The target is a DUF4160 domain-containing protein from Bacteria, and the binder is a small designed protein of 84 residues.

Target sequence: MPTICQFHGIIIVMYLRNKEHNPPHVHAITQDFEAPFLLATGEIMEGVFPPKAKTMVKKFILKYQRELEEMWETEHYKKLPLID

Starting binder sequence: SFDGMTADQALETLARDVERVKRERGGRLTEEDQHYFFAQIILAIRVLGITWQQVAAFAPRARDPEFREMLEIMAMILEANANQ

This is the structural model for those sequences.
């Protein structure tokens, strides 16, 4: 699973896919939670995540939305810069 | 359950479980399997008080590259949080 970015105790990954059955998404992982986040909106798709961490993940997704969607479509993954 | 295990015992159990599930899947974890194993690693860390040093020391012993990668991710998160 390619690691896309790490910030503030959060790691963003894309899982390698065999089938298309979900909209474009990433997974965010903390010490206590792992959950999928929708690329189109930056919103959590399911599960529980701390409010501050959800805000940071959404900010990251919206900042790099084009790059993330390109990685999803092409399966050519790269690391992205930290956000503040 | 991880009650009564050492950190090494819990991580070895999960390593063997990943290998077994990958055999059942034909050599690859599904996205649901990856979510499940992250949840199990998180639970083991919380229940047993596993440190980032223990996870990092175990990771190179994991034979399965997907499990090793999950442990490396968790060790980075735990280390970042320990340094706050």
């Amino acid at each position: 699973m390619p690691t896309i970015c790490q910030f503030h105790g959060i790691i963003i990954v894309m899982y390698l896919r065999n089938k298309e059955h979900n909209p474009p998404h990433v997974h965010a992982i903390t010490q206590d939670f792992e959950a999928p986040f929708l690329l189109a909106t930056g919103e959590i798709m399911e599960g529980v995540f701390p409010p501050k961490a959800k805000t940071m993940v959404k900010k990251f997704i919206l900042k790099y939305q084009r790059e993330l969607e390109e990685m999803w479509e092409t399966e050519h993954y790269k690391k992205l810069p930290l956000i503040d | 359950s991880f009650d009564g295990m050492t950190a090494d015992q819990a991580l070895e159990t999960l390593a063997r479980d990943v290998e077994r599930v990958k055999r059942e899947r034909g050599g690859r974890l599904t996205e649901e399997d990856q979510h499940y194993f992250f949840a199990q690693i998180i639970l083991a860390i919380r229940v047993l008080g596993i440190t980032w040093q223990q996870v990092a020391a175990f990771a190179p012993r994991a034979r399965d590259p997907e499990f090793r990668e999950m442990l490396e991710i968790m060790a980075m998160i735990l280390e970042a949080n320990a340094n706050q």

The structures and the changes in binding described here are all computed; none of them has been measured.

The first step makes two swaps in the starting design, which serves as the first parent sequence: alanine in place of Phe38 and lysine in place of Glu69. If the binder is edited this way, it is predicted to bind the target much less strongly, so the parent sequence stays. Phe38, on helix 2, packs against the target's Met1, Tyr15, Ile29 and Glu34; Ala38 keeps only Glu34. On helix 4, Glu69 hydrogen-bonds to the backbone of the target's Met1, while Lys69 only grazes Met1 and Thr3. The small alanine probably leaves a greasy pocket underfilled, but the two swaps can't be separated.

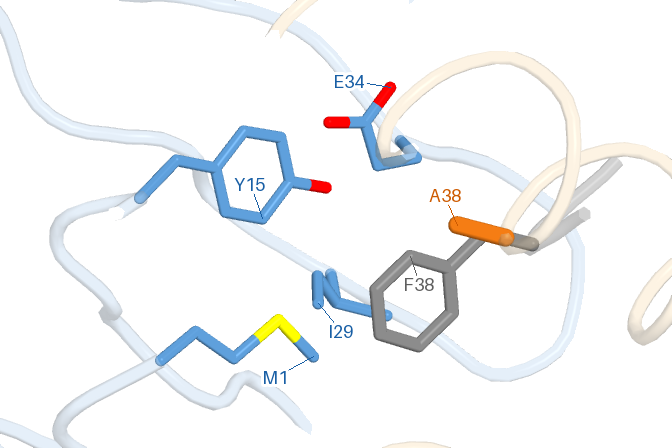
Alanine in place of the binder's Phe38 (old side chain gray, new one orange), with the target's Met1, Tyr15, Ile29 and Glu34 in blue. Each close-up shows one of several predicted models, with close polar atoms joined by dashes; a bond that most other predictions lack is treated as absent in the text.

The next step puts tyrosine in place of Arg28 and proline in place of Phe38. The double variant's predicted affinity for the target decreases sharply, and the parent sequence is kept. Arg28 sits in a loop and has only light contact with the target's Arg17 and Asn18, whereas Phe38 is the broad contact just described. The variant's modelled complex is too uncertain to show what replaces them. Proline fits poorly in the middle of a helix, which may be part of the trouble.

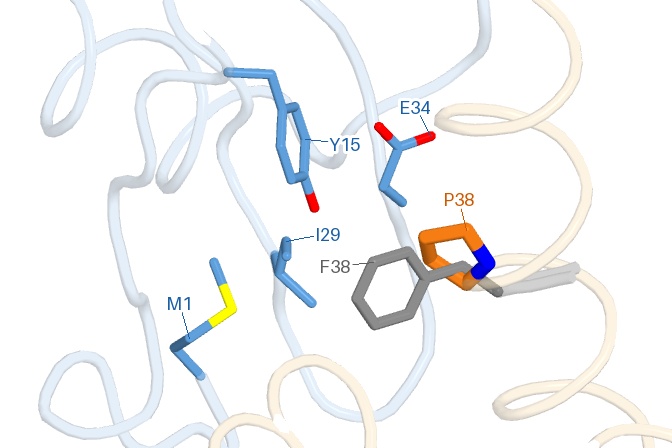
Proline in place of the binder's Phe38, near the target's Met1, Tyr15, Ile29 and Glu34.

Now take two swaps on helix 3: glutamate in place of Gln54 and leucine in place of Val55. With both in place, the binder is predicted to bind the target more readily, and this version becomes the parent sequence. Neither position has a steady contact with the target before or after the change. The contacts therefore don't explain the gain, and nothing here says which swap matters.

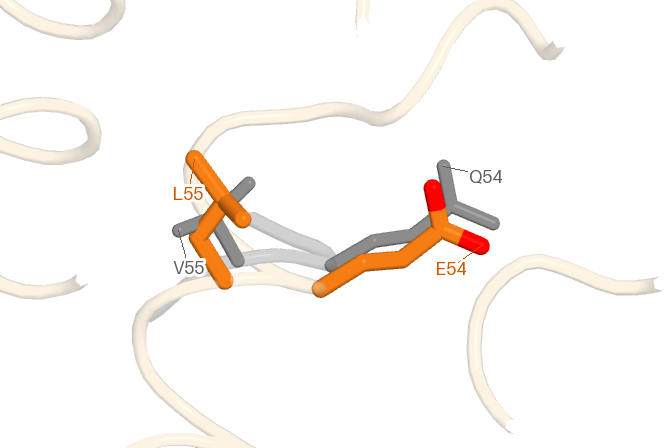
Glutamate in place of Gln54 and leucine in place of Val55 on the binder, with no target residue close enough to be drawn.

The following step places tyrosine at two positions, in place of His35 on helix 2 and in place of Asn81 on helix 4. Comment attached to the pair: predicted to hurt binding badly. The parent sequence is unchanged. In it, His35 hydrogen-bonds to the target's Glu34 and Asn81 to the target's Gln31. Tyrosine is bulkier than either residue, so crowding is a possible reason, but the variant's pose is too unsure to confirm it.

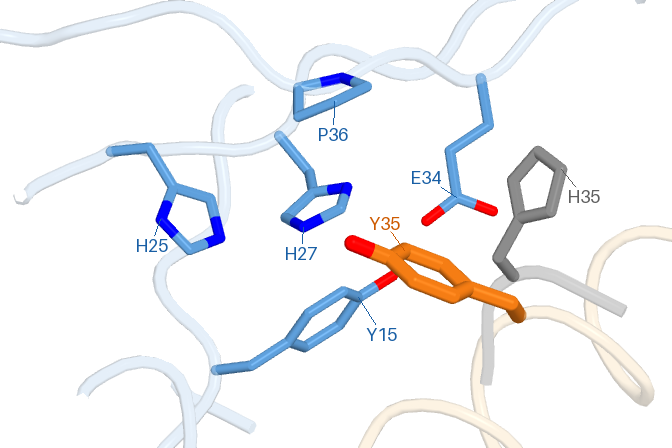
Tyrosine in place of the binder's His35, with the target's Tyr15, His25, His27, Glu34 and Pro36.

Next come glutamate in place of Arg28 and methionine in place of Ile42. If these two swaps are introduced into the binder, binding to the target is predicted to improve, and both are carried forward in a new parent sequence. Arg28 lies against the target's Arg17, two positive charges together; Glu28 forms a salt bridge there instead. On helix 2, Met42 packs on the target's Gln31, Asp32 and Phe33, just as Ile42 does. The better charge match may help, though the swaps are only tested together.

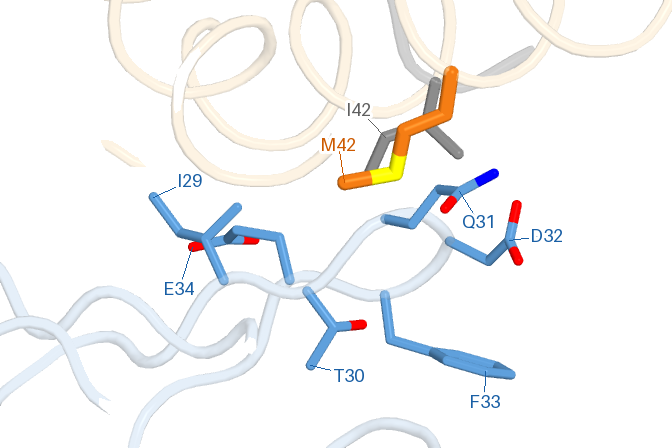
Methionine in place of the binder's Ile42, beside the target's Ile29, Thr30, Gln31, Asp32, Phe33 and Glu34.

Consider methionine in place of Arg46 on helix 2, together with glutamate in place of Met76 on helix 4. Edited in this way, the binder is predicted to bind the target far less strongly, and the parent sequence stands. Arg46 has a salt bridge with the target's Asp32, and Met46 has no steady contact. Met76 packs on the target's Ile11, while Glu76 merely skims Gln6 and Ile11. A charged side chain beside a greasy isoleucine is a likely problem, but this step alone doesn't isolate it.

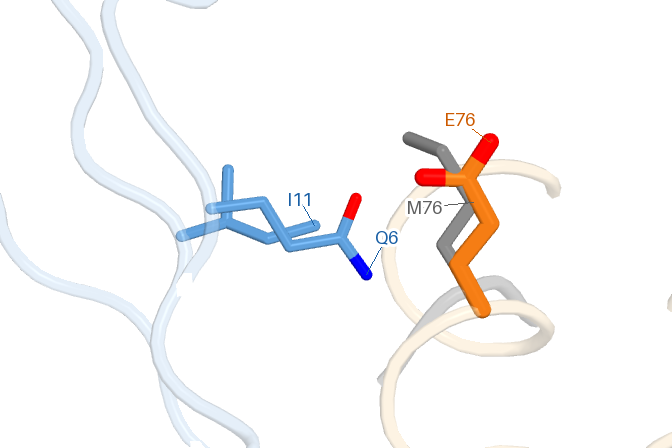
Glutamate in place of the binder's Met76, near the target's Gln6 and Ile11.

Two neighbours on helix 4 change in the next step: leucine in place of Ile73 and proline in place of Met74. The predicted affinity of this variant for the target decreases by a large margin, leaving the parent sequence as it was. Ile73 packs on the target's Met1, Ile11 and Ile29, and Met74 on its Gln31. No trustworthy pose comes out for the variant. Proline within a helix is again a plausible culprit, with leucine's share unknown.

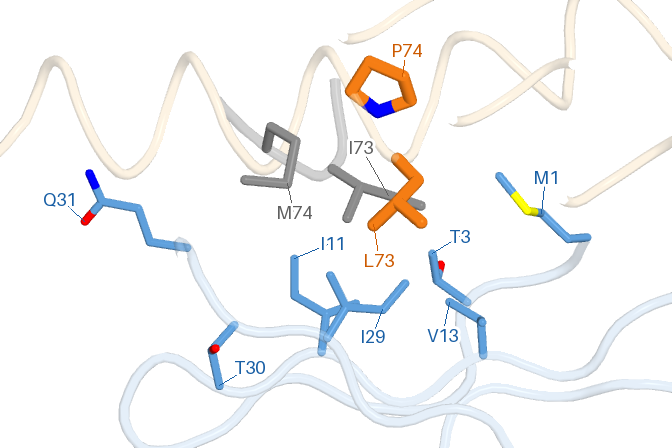
Leucine in place of Ile73 and proline in place of Met74 on the binder, with the target's Met1, Thr3, Ile11, Val13, Ile29, Thr30 and Gln31.

Here aspartate takes the place of Glu28 in the loop, and serine the place of Ala80 on helix 4. The binder now is predicted to bind the target about as before, and the parent sequence is not replaced. Glu28 has its salt bridge with the target's Arg17, which the shorter Asp28 loses. Ser80 brushes the target's Gln6 and Gly9, where Ala80 brushes only Gln6. The lost salt bridge seems to count for little, or else the two small effects cancel.

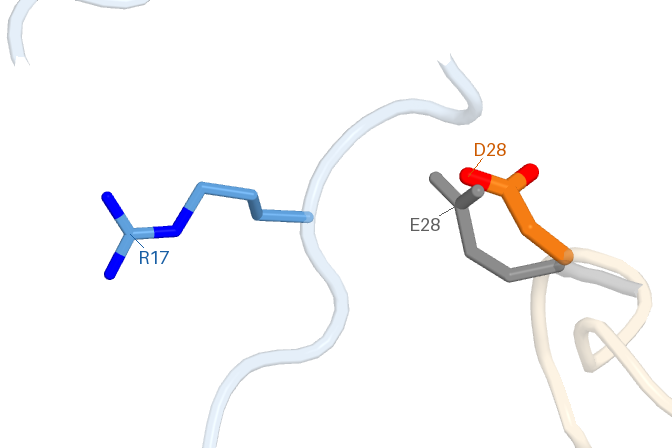
Aspartate in place of the binder's Glu28, near the target's Arg17.

One swap is made alone this time: methionine in place of Gln34 on helix 2. Comment attached to it: predicted to help binding. It joins the parent sequence. Gln34 packs on the target's Tyr15; Met34 packs on both Tyr15 and Met1. A flexible, greasy side chain probably suits these two neighbours better than a polar one, and since nothing else changes, the gain belongs to this swap.

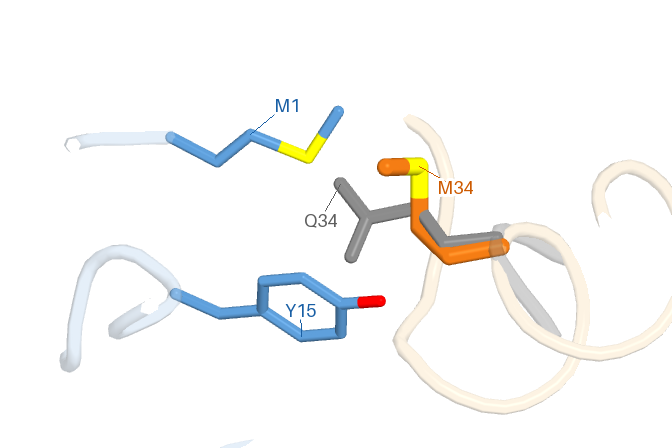
Methionine in place of the binder's Gln34, with the target's Met1 and Tyr15.

Another single swap follows, aspartate in place of Arg46 on helix 2. If it is introduced into the binder, binding to the target is predicted to stay about the same, so the parent sequence remains. Arg46's salt bridge with the target's Asp32 disappears, and Asp46 has no steady contact. This suggests that the salt bridge adds little here. It also makes the loss of Arg46 a less likely cause of the earlier failure alongside glutamate at position 76.

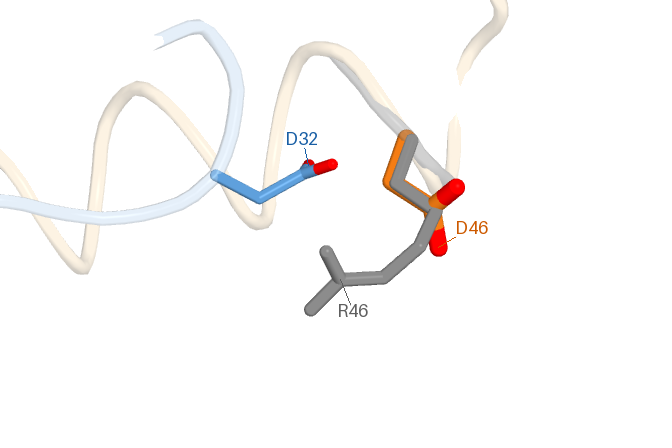
Aspartate in place of the binder's Arg46, near the target's Asp32.

The loop position comes up again with glutamine in place of Glu28. A binder edited by this swap is predicted to bind the target just as strongly, and the parent sequence is retained. In the current model Glu28 no longer holds a steady contact with the target, and neither does Gln28. With nothing gripped on either side, the flat result is unsurprising.

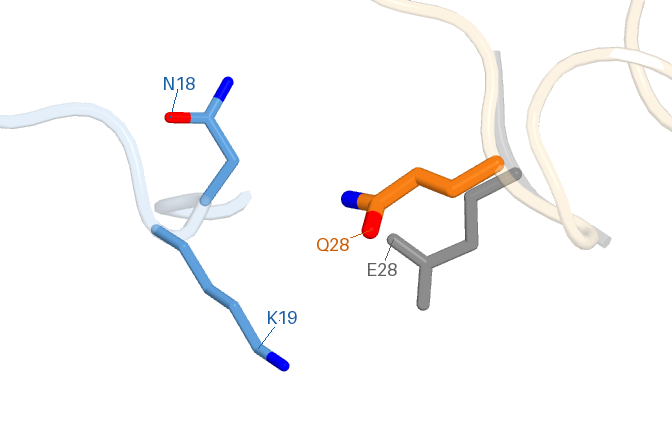
Glutamine in place of the binder's Glu28, with the target's Asn18 and Lys19.

Valine in place of Glu31 on helix 2 and leucine in place of Glu69 on helix 4 make up the next step. The predicted affinity of the variant for the target is greatly decreased, and the parent sequence holds. Glu31 hydrogen-bonds to the target's His25 and His27 and packs on Tyr15; Val31 makes only glancing contacts. Leu69 packs on the target's Met1 but gives up the hydrogen bond to its backbone. Valine can't replace Glu31's polar bonds, a likely part of the loss.

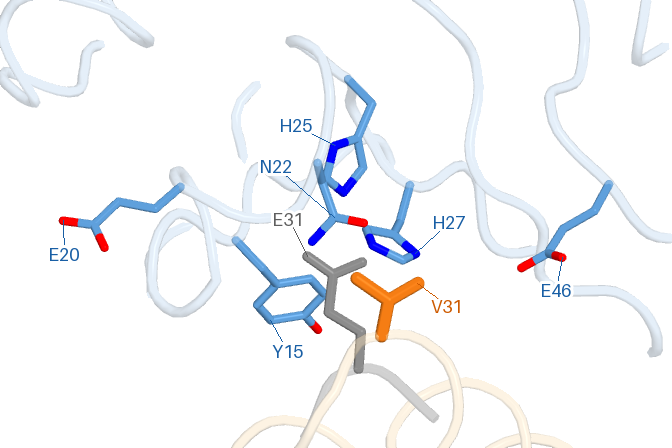
Valine in place of the binder's Glu31, with the target's Tyr15, Glu20, Asn22, His25, His27 and Glu46.

Position 31 changes once more, to threonine, with tyrosine in place of Asn81. The binder is now predicted to bind the target much less readily, and the parent sequence stays put. Thr31 hydrogen-bonds to the target's Asn22 and packs on Pro36, but the bonds to His25 and His27 are gone. Tyr81 packs on the target's Gln31 in place of Asn81's hydrogen bond. Threonine is shorter than glutamate and uncharged, which may be why the histidines are lost.

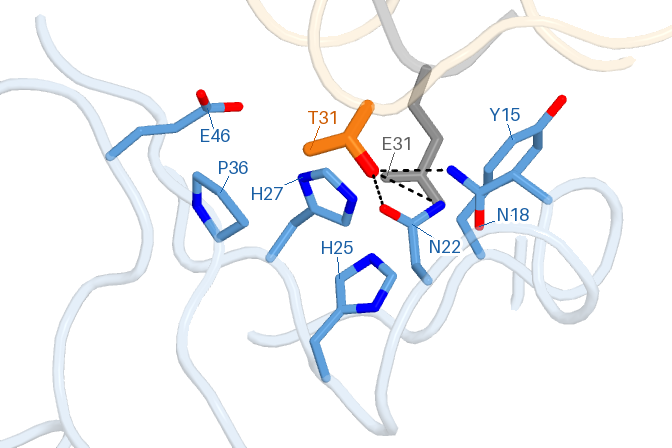
Threonine in place of the binder's Glu31, with the target's Tyr15, Asn18, Asn22, His25, His27, Pro36 and Glu46.

Next, aspartate replaces Glu28 and phenylalanine replaces Ile73 on helix 4. Comment attached to this pair: predicted to hurt binding severely. The parent sequence is kept. The pose can't be trusted, so there are no new contacts to compare. Ile73 packs on the target's Met1, Ile11 and Ile29, and the larger phenylalanine may not fit among them. Aspartate at position 28 was harmless in an earlier step, which points towards position 73 without proving it.

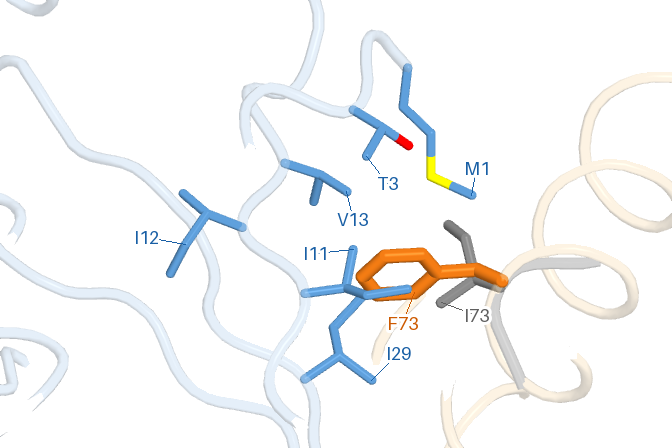
Phenylalanine in place of the binder's Ile73, laid onto the earlier design's pose, with the target's Met1, Thr3, Ile11, Ile12, Val13 and Ile29.

Histidine in place of Met76, on helix 4, is tested by itself. If this swap is introduced into the binder, binding to the target is predicted to stay about the same, and the parent sequence doesn't change. Met76 packs on the target's Ile11; at His76, the binder's backbone hydrogen-bonds to the target's Gln6 instead. One contact may make up for the other.

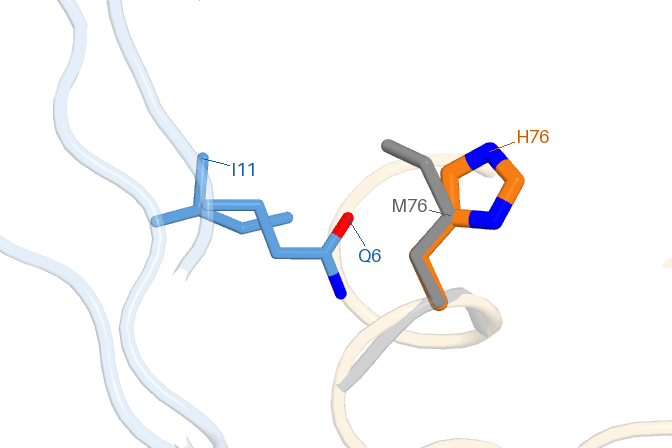
Histidine in place of the binder's Met76, near the target's Gln6 and Ile11.

In the next step, asparagine replaces Glu28 and histidine replaces Met74. Edited by this pair, the binder is predicted to bind the target far less strongly, and the parent sequence is left alone. Asn28 packs on the target's Arg17, but His74 only brushes Ile29, where Met74 packs on Gln31. Glu31 also stops packing on the target's Tyr15. Histidine is less greasy than methionine, which may contribute, though the pair is not separated.

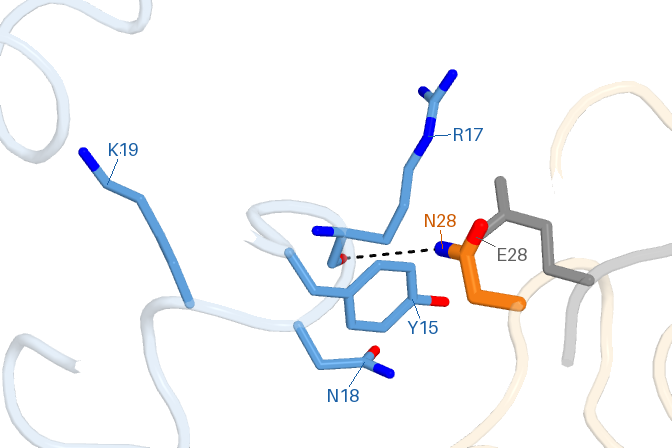
Asparagine in place of the binder's Glu28, with the target's Tyr15, Arg17, Asn18 and Lys19.

Then asparagine goes in place of Glu32 and tryptophan in place of Phe38, both on helix 2. The variant's predicted affinity for the target is maintained, and the parent sequence is not replaced. Position 32 has no steady contact either way. Trp38 still packs on the target's Met1, Ile29 and Glu34 and adds a hydrogen bond to Tyr15, while His35 loses its bond to the backbone of Glu34. Another large aromatic side chain seems able to fill Phe38's place.

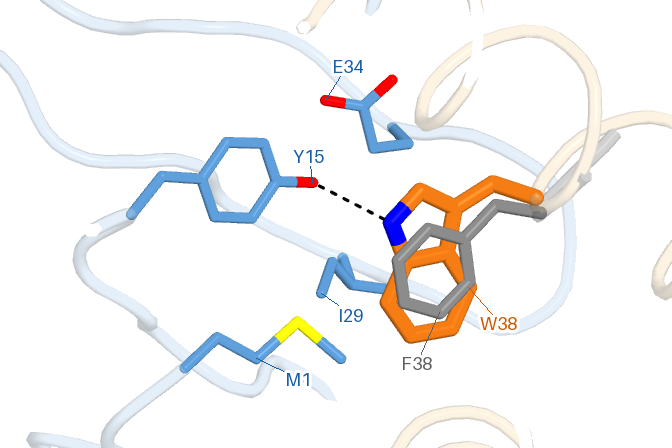
Tryptophan in place of the binder's Phe38, with the target's Met1, Tyr15, Ile29 and Glu34.

The best design overall is the parent sequence that still stands. It differs from the start by Glu28, Met34, Met42, Glu54 and Leu55, and is predicted to bind far more strongly than the starting design.

Final binder sequence: SFDGMTADQALETLARDVERVKRERGGELTEEDMHYFFAQIMLAIRVLGITWQELAAFAPRARDPEFREMLEIMAMILEANANQ

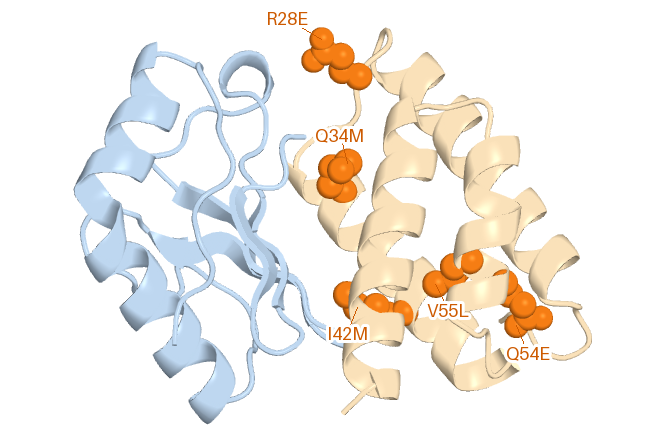
The whole final complex, with the target in pale blue, the binder in pale orange and the side chains that differ from the start as orange spheres.

What does this target want from a binder? The predictions favor two helices, 2 and 4, that meet a greasy patch with a polar rim. At position 38, keep a large aromatic: tryptophan holds up, while alanine and proline each appear in much weaker pairs. At position 34, methionine beside the target's Met1 and Tyr15 is the clearest single gain. Methionine at position 42 also keeps good contact, although its benefit is tied to the change at position 28.

On helix 4, isoleucine at position 73 looks worth keeping, since both pairs that replace it fare badly. Methionine at position 74 looks similar, with the same caution about paired swaps. Position 76 accepts methionine or histidine, but glutamate there is a suspect.

Among the polar contacts, Glu31 facing the target's His25 and His27 looks most valuable, as both pairs that remove it lose heavily. Keeping Glu69, His35 and Asn81 is also the safer choice, although none of them is tested alone. By contrast, the salt bridge from Arg46 appears dispensable, and the loop at position 28 tolerates several polar residues.

The predictions advise against proline inside either contacting helix, and against trading Glu31 for a short or greasy side chain. The gain from helix 3 is a reminder that some helpful swaps touch nothing on the target, and that their reasons can remain unknown.